Engineer: The target is a SWIM-type domain-containing protein from Planctomycetota, possibly a single domain of it, and the binder is a 94-residue minibinder.

Target: MINGNSIEILAKSSSGGSYTVRFYLEENKISAFYSCPAGDNRKLCKHVMRIITGDDSILYDSHQQKVFAKIISHLKGTNIPSLLSELNKSEILLENAQKNAKKAKKAIEKAILKK

Starting design: SFEYMRLVVTSYKLDDKGKTLTAKGTAKFFDANDKVIKSEKVTSTFKLVDEDDDDAQYVGIVKANGKTFYVRLFRDKKSGKVTSIRFYQDVAVN

How does the binder sit?

Analyst: It lays its strands across a mostly helical surface. Binder Val49, Val59, Ile61, Tyr70 and Arg72 gather around target Asn88, Glu91 and Ile92. Binder Phe74 rests on target Met49 and Arg50, while binder Asp52, Asp54 and Asp55 form salt bridges with target Lys46. All structures and binding effects here come from a prediction model, with nothing measured in a laboratory.

Engineer: What does S84R+I85G+Q89A do? In the binder's loop, Ile85 grazes target Thr53, while Ser84 and Gln89 have no steady contact.

Analyst: This variant is predicted to bind better and becomes the incumbent. Arg84 and Gly85 brush target Gly54 and Asp55, and Ala89 stays clear. Binder Phe74 gains target Thr53, and binder Arg72 gains target Met49. Glycine may let the binder settle closer, though no substitution is isolated.

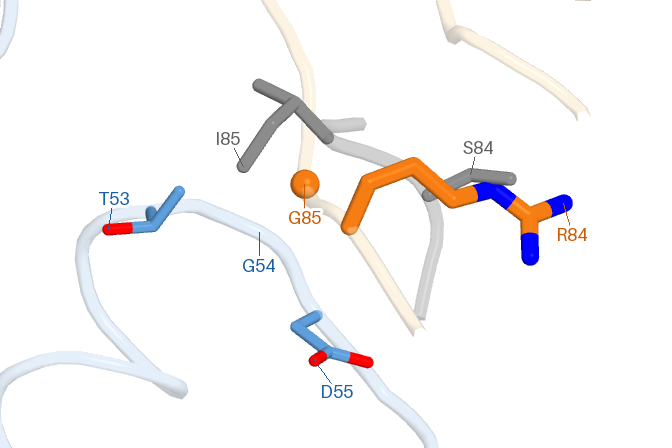
I85G and S84R near target Thr53, Gly54 and Asp55, with old side chains gray, new ones orange and target residues blue. Only one of the repeated predictions is pictured each time, with dashes for its possible hydrogen bonds; the text counts only contacts that most of the models share.

Engineer: And G66N, at a loop glycine with no lasting target contact?

Analyst: Predicted binding is about the same, so the incumbent stays. Asn66 also makes no steady contact, which probably explains the tolerance.

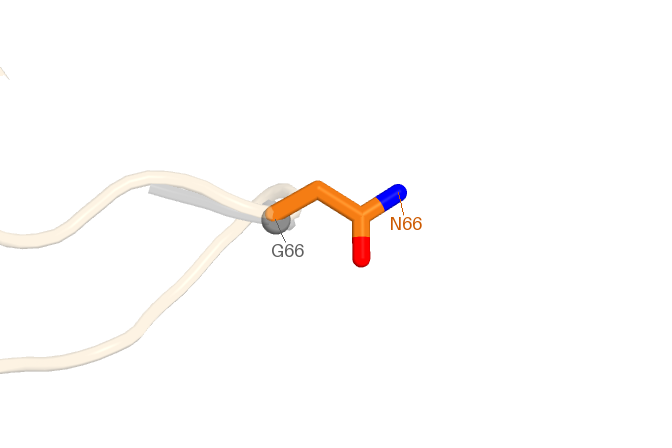
G66N, with no target residue close enough to draw.

Engineer: Take V59A+G85S+V91A. Val59 sits against target Asn88, Glu91 and Ile92, Gly85 skims target residues 53 to 55, and Val91 meets target Ser82 and Ser85.

Analyst: It is predicted to bind worse. Ala59 keeps only target Ile92, the new serine leans on target Thr53, and Ala91 makes a backbone hydrogen bond to target Ser85. Shrinking two valines plausibly costs packing, but the serine may contribute too.

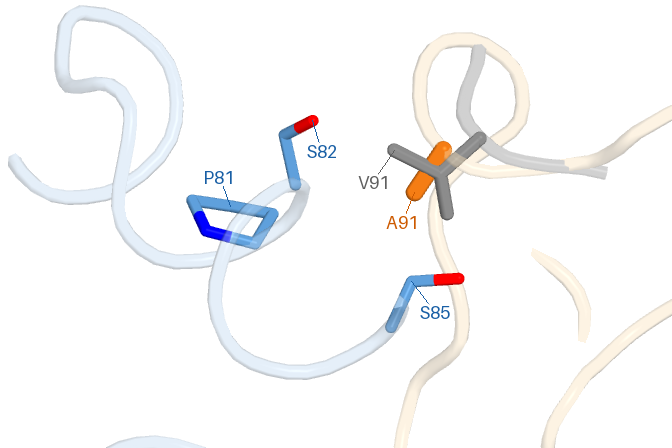
V91A beside target Pro81, Ser82 and Ser85.

Engineer: What about V59S+R84Y+G85N? That replaces the same packed valine and the two loop residues skimming target Gly54 and Asp55.

Analyst: The prediction is far worse binding. Ser59 hydrogen-bonds to target Glu91 and Asn85 to target Thr53, while Tyr84 remains marginal. Binder Phe74 loses target Thr53. The new hydrogen bonds apparently cannot make up for the lost nonpolar packing.

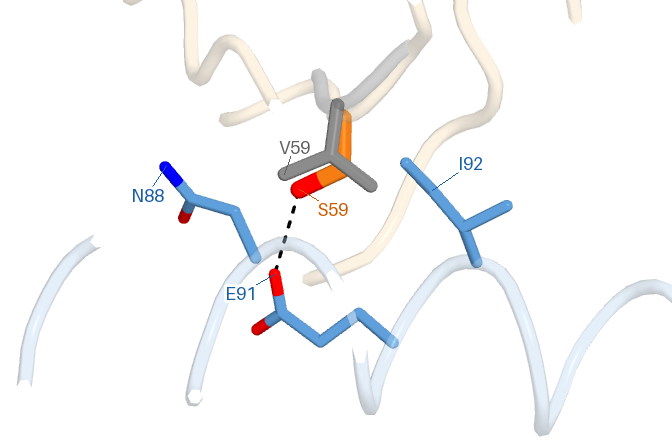
V59S with target Asn88, Glu91 and Ile92.

Engineer: Suppose it is V59L+V71L+G85N. Alongside Val59 on the target helix and Gly85 by target Thr53, this changes Val71, which just reaches target Asn88.

Analyst: That variant is predicted to bind far worse. Leu59 keeps the valine's partners, and Leu71 and Asn85 make only glancing contact. However, binder Val49 loses target Glu91, and Phe74 again loses target Thr53. Added bulk may hold the surfaces apart, and both Asn85 variants share that Phe74 loss.

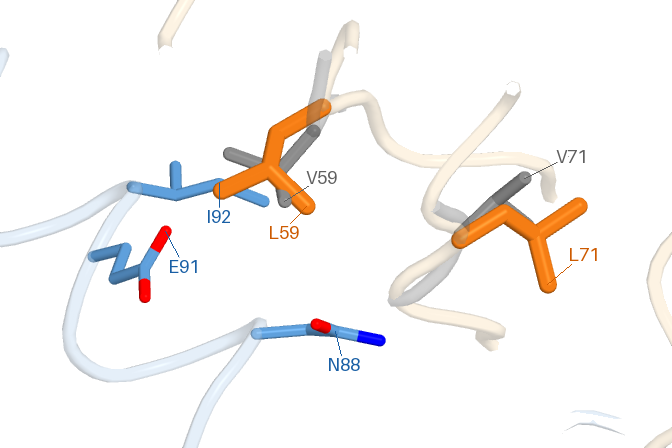
V59L and V71L near target Asn88, Glu91 and Ile92.

Engineer: How does V59A+Y70N+R84N fare? Tyr70 lies on target Asn88, Lys89 and Ile92, sharing two partners with Val59, while Arg84 is peripheral.

Analyst: Worse binding is predicted. Asn70 retains the backbone hydrogen bond to target Asn88 and adds a bond to target Ser85, but leaves target Ile92. Ala59 touches only that isoleucine, and Asn84 stays peripheral. Thinner coverage of the helix is a likely cause.

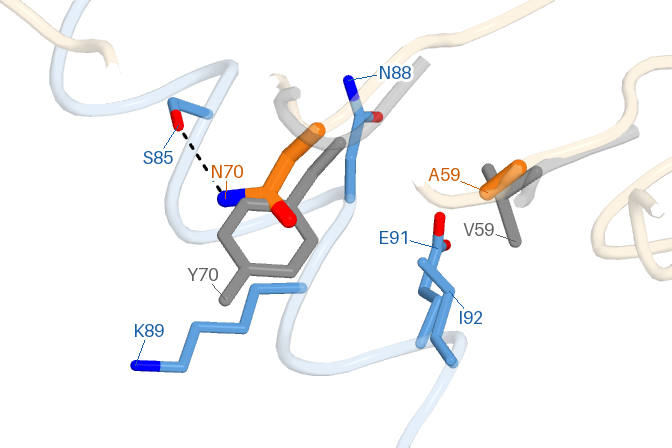
Y70N and V59A among target Ser85, Asn88, Lys89, Glu91 and Ile92.

Engineer: What of R84Y alone, given the arginine's faint contact with target Gly54 and Asp55?

Analyst: It is predicted to bind much like the incumbent, and tyrosine brushes the same residues. The earlier V59S+R84Y+G85N result therefore probably stems from its other two substitutions.

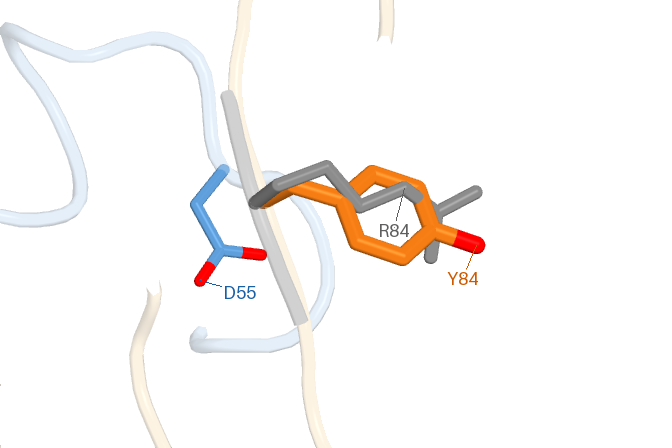
R84Y next to target Asp55.

Engineer: Binder Arg6 lightly touches target Gly54, Asp55 and Asp56. What happens with R6K?

Analyst: Predicted binding hardly moves. Lysine keeps the charge but has no steady contact, suggesting those light touches add little.

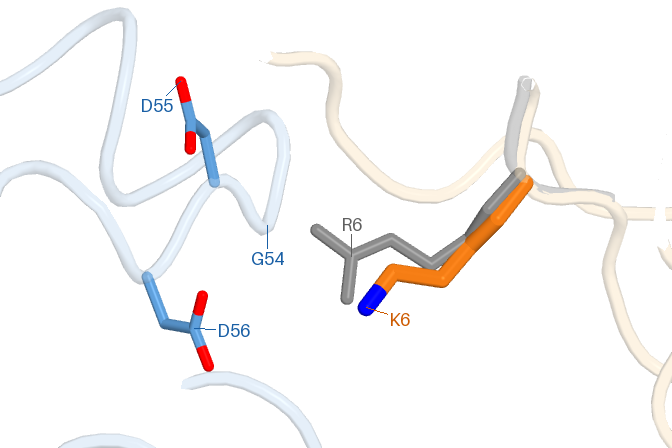
R6K near target Gly54, Asp55 and Asp56.

Engineer: Then V49E, where the valine rests against target Glu91?

Analyst: The variant is predicted to bind far worse. Glu49 finds no steady partner and the pose shifts, separating binder Lys47 from target Glu95 and binder Val59 from target Asn88. Valine can pack along a glutamate's carbon chain, whereas a second carboxylate probably repels it.

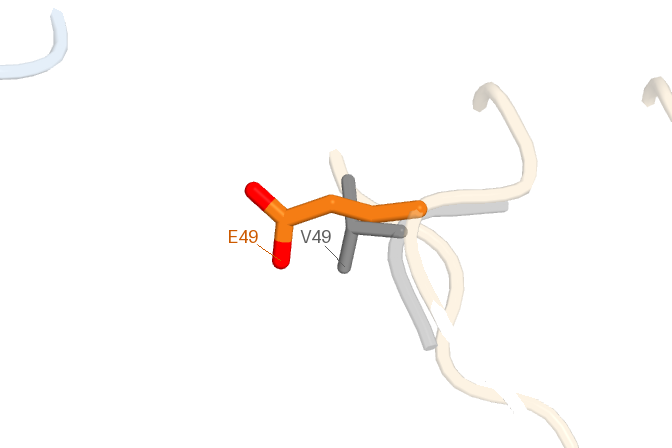
V49E, with the old binder laid onto the new pose and no target residue near enough to draw.

Engineer: Consider R72P. Binder Arg72 contacts target Met49, hydrogen-bonds to target Asn88 and forms a salt bridge with target Glu91.

Analyst: Far worse binding is predicted for it. Proline keeps only packing against target Asn88, and Phe74 loses target Thr53. It lacks arginine's reach and charge, and with no backbone NH it may also distort the strand.

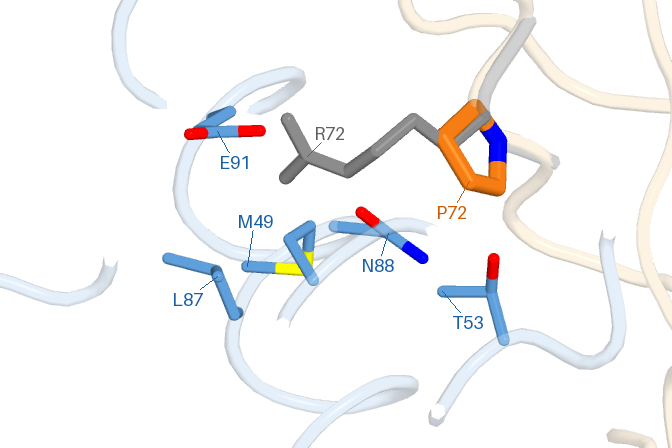
R72P with target Met49, Thr53, Leu87, Asn88 and Glu91.

Engineer: Does D50S matter? That strand aspartate has no stable partner on the target.

Analyst: Binding is predicted to stay level. Ser50 has no partner either, so the charge seems dispensable. A salt bridge appears between binder Arg6 and target Asp56 without evident benefit.

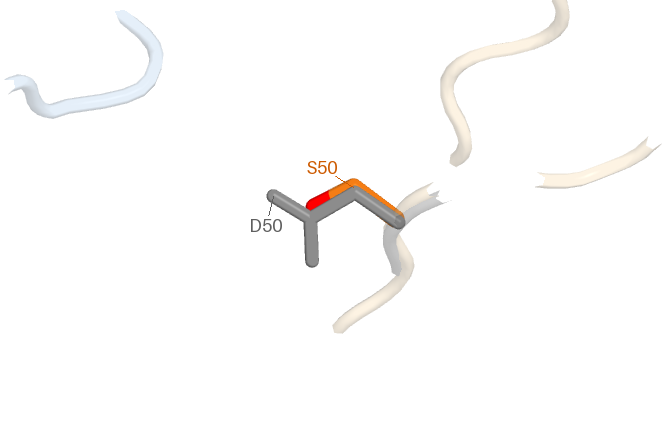
D50S, with no target residue within drawing range.

Engineer: Next is D52E+Y70W+F74L. Asp52 pairs with target Lys46, Tyr70 covers target Asn88, Lys89 and Ile92, and Phe74 spans target Met49, Arg50, Thr53 and Asp55.

Analyst: Together they are predicted to bind far worse. Trp70 preserves the tyrosine's contacts, but Glu52 loses the salt bridge and Leu74 holds only target Arg50. This hints that aspartate's length and phenylalanine's broad face matter, though the effects cannot be separated.

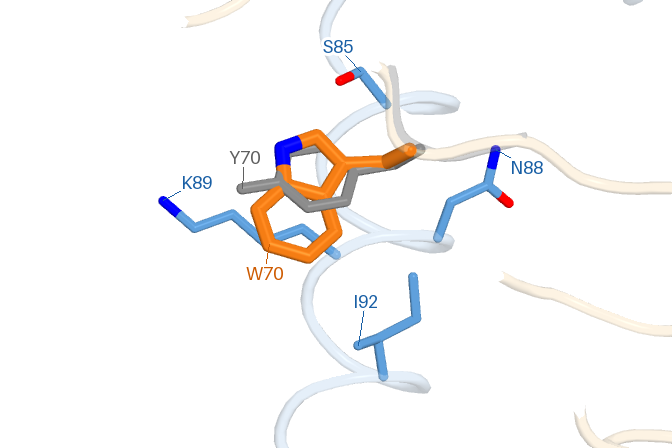
Y70W against target Ser85, Asn88, Lys89 and Ile92.

Engineer: And I61V, trimming a side chain that meets target Ile92?

Analyst: The predicted result is essentially a tie. Valine still reaches target Ile92, so either branched hydrophobic residue seems sufficient.

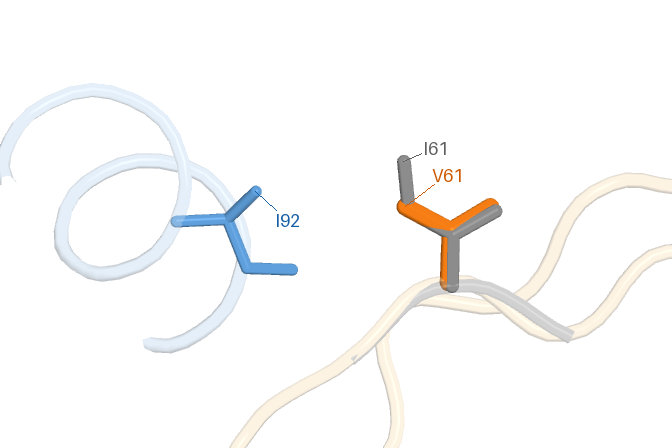
I61V beside target Ile92.

Engineer: What about R84S, returning the residue that skims target Gly54 and Asp55 to its starting serine?

Analyst: It is predicted to bind better and becomes the incumbent, retaining I85G+Q89A. Ser84 skims the same residues. Binder Arg6 pairs with target Asp56, but that also happens with D50S, so the contacts do not explain the gain. A small side chain may simply suit this loop better than arginine or tyrosine.

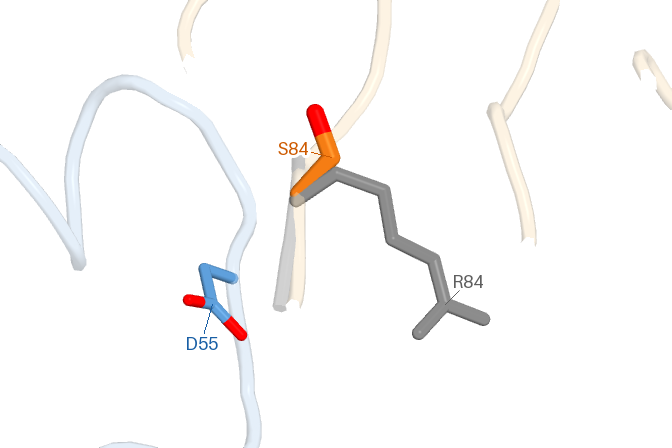
R84S near target Asp55.

Engineer: Binder Glu3 has a salt bridge to target Lys76. How does E3A do?

Analyst: No real change in binding is predicted, although alanine drops the contact. Water may compete for that ion pair, leaving little net contribution.

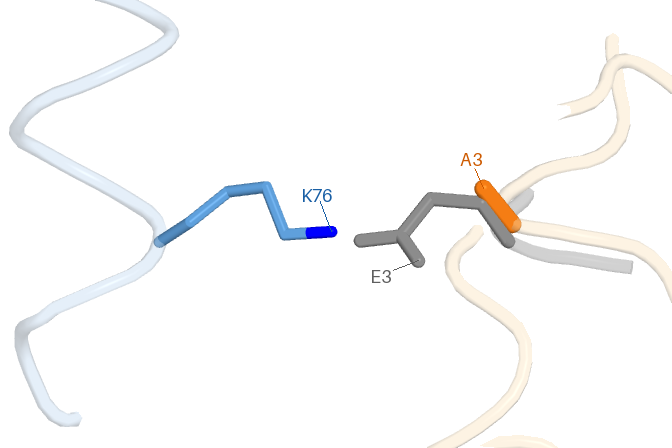
E3A with target Lys76.

Engineer: Take D54V+Y70S+R72K. Asp54 now hydrogen-bonds to target Ser14, Tyr70 lies along target Asn88, Lys89 and Ile92, and Arg72 links target Met49, Asn88 and Glu91.

Analyst: This combination is predicted to bind far worse, and the pose moves. Val54 touches target Ser14 without the bond. Ser70 bonds to target Asn88 and Glu91 but gives up the ring's packing, while Lys72 keeps only the salt bridge. Charge and hydrogen bonds alone seem unable to hold the original fit.

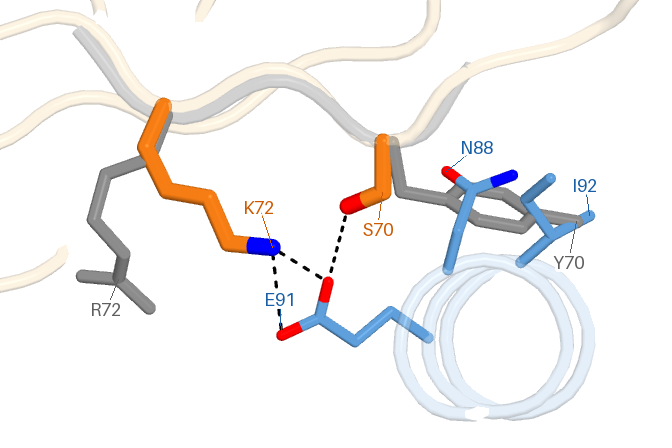
Y70S and R72K near target Asn88, Glu91 and Ile92, with the old binder laid onto the new pose.

Engineer: And V59Y+Y70H+S84N? Val59 and Tyr70 share target Asn88 and Ile92, and Ser84 hovers by target Gly54 and Asp55.

Analyst: Predicted binding is far worse. No reliable pose emerges, so contacts cannot be assigned. Tyrosine might overcrowd the valine's space, but that is conjecture.

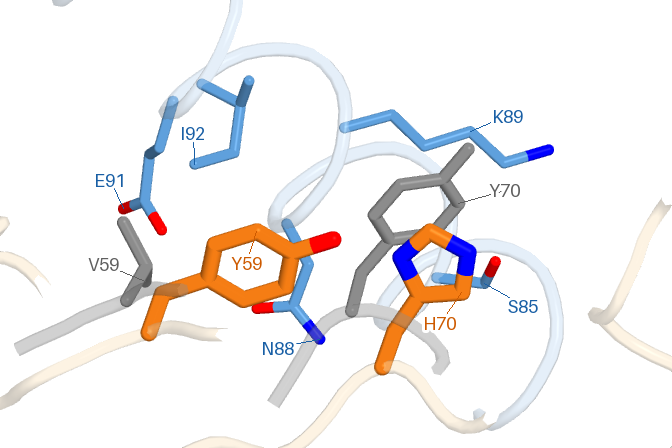
V59Y and Y70H with target Ser85, Asn88, Lys89, Glu91 and Ile92.

Engineer: What does M5Y+V59A+R72S give? Met5 has no steady contact, while Val59 and Arg72 both engage target Asn88 and Glu91.

Analyst: It is predicted to bind far worse. Tyr5 stays uninvolved, Ala59 scarcely reaches target Ile92, and Ser72 keeps just a hydrogen bond to target Asn88. Binder Phe74 also loses target Met49 and Thr53. Shortening two central side chains probably loosens the surrounding interface.

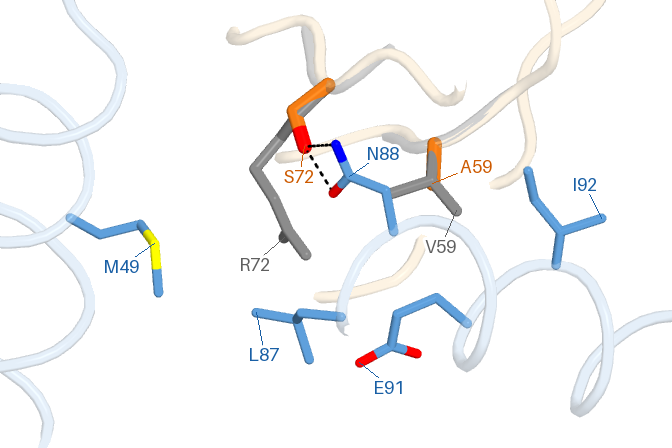
R72S and V59A among target Met49, Leu87, Asn88, Glu91 and Ile92.

Engineer: Which design is best overall?

Analyst: The incumbent from R84S, which differs from the start only by I85G+Q89A. It is predicted to bind far better than the start, with a confidently modelled interface. Gly85 is nearer the target, but neither substitution appears alone.

Final design: SFEYMRLVVTSYKLDDKGKTLTAKGTAKFFDANDKVIKSEKVTSTFKLVDEDDDDAQYVGIVKANGKTFYVRLFRDKKSGKVTSGRFYADVAVN

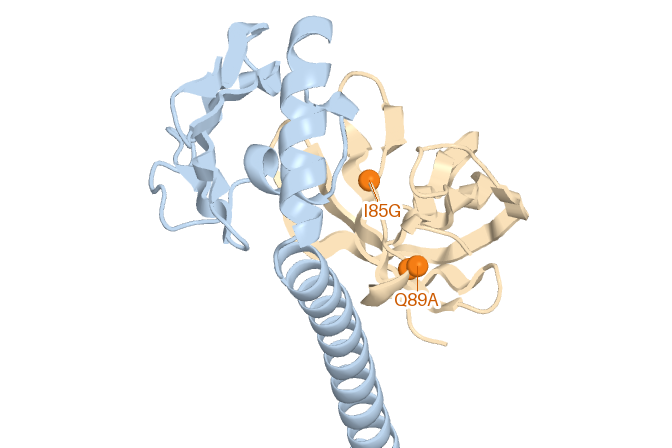
The final complex, with the target pale blue, the binder pale orange and side chains differing from the start as orange spheres.

Engineer: So what does this target want from a binder?

Analyst: The predictions favor close packing on target Asn88, Glu91 and Ile92, using binder valines at 49 and 59, isoleucine or valine at 61, and tyrosine at 70. They favor binder Arg72 linking target Met49, Asn88 and Glu91, binder Phe74 covering target Met49, Arg50 and Thr53, and binder aspartates facing target Lys46 and Arg50. In the binder's loop, they prefer Ser84 with Gly85 and Ala89, while binder positions 3, 6, 50 and 66 each tolerate the change tried.

The clearest things to avoid in the binder are glutamate at 49 and proline at 72. Evidence from combined substitutions also argues against resizing Val59, adding a side chain at 85, or trading the rings at 70 and 74 for smaller groups, even when new hydrogen bonds appear.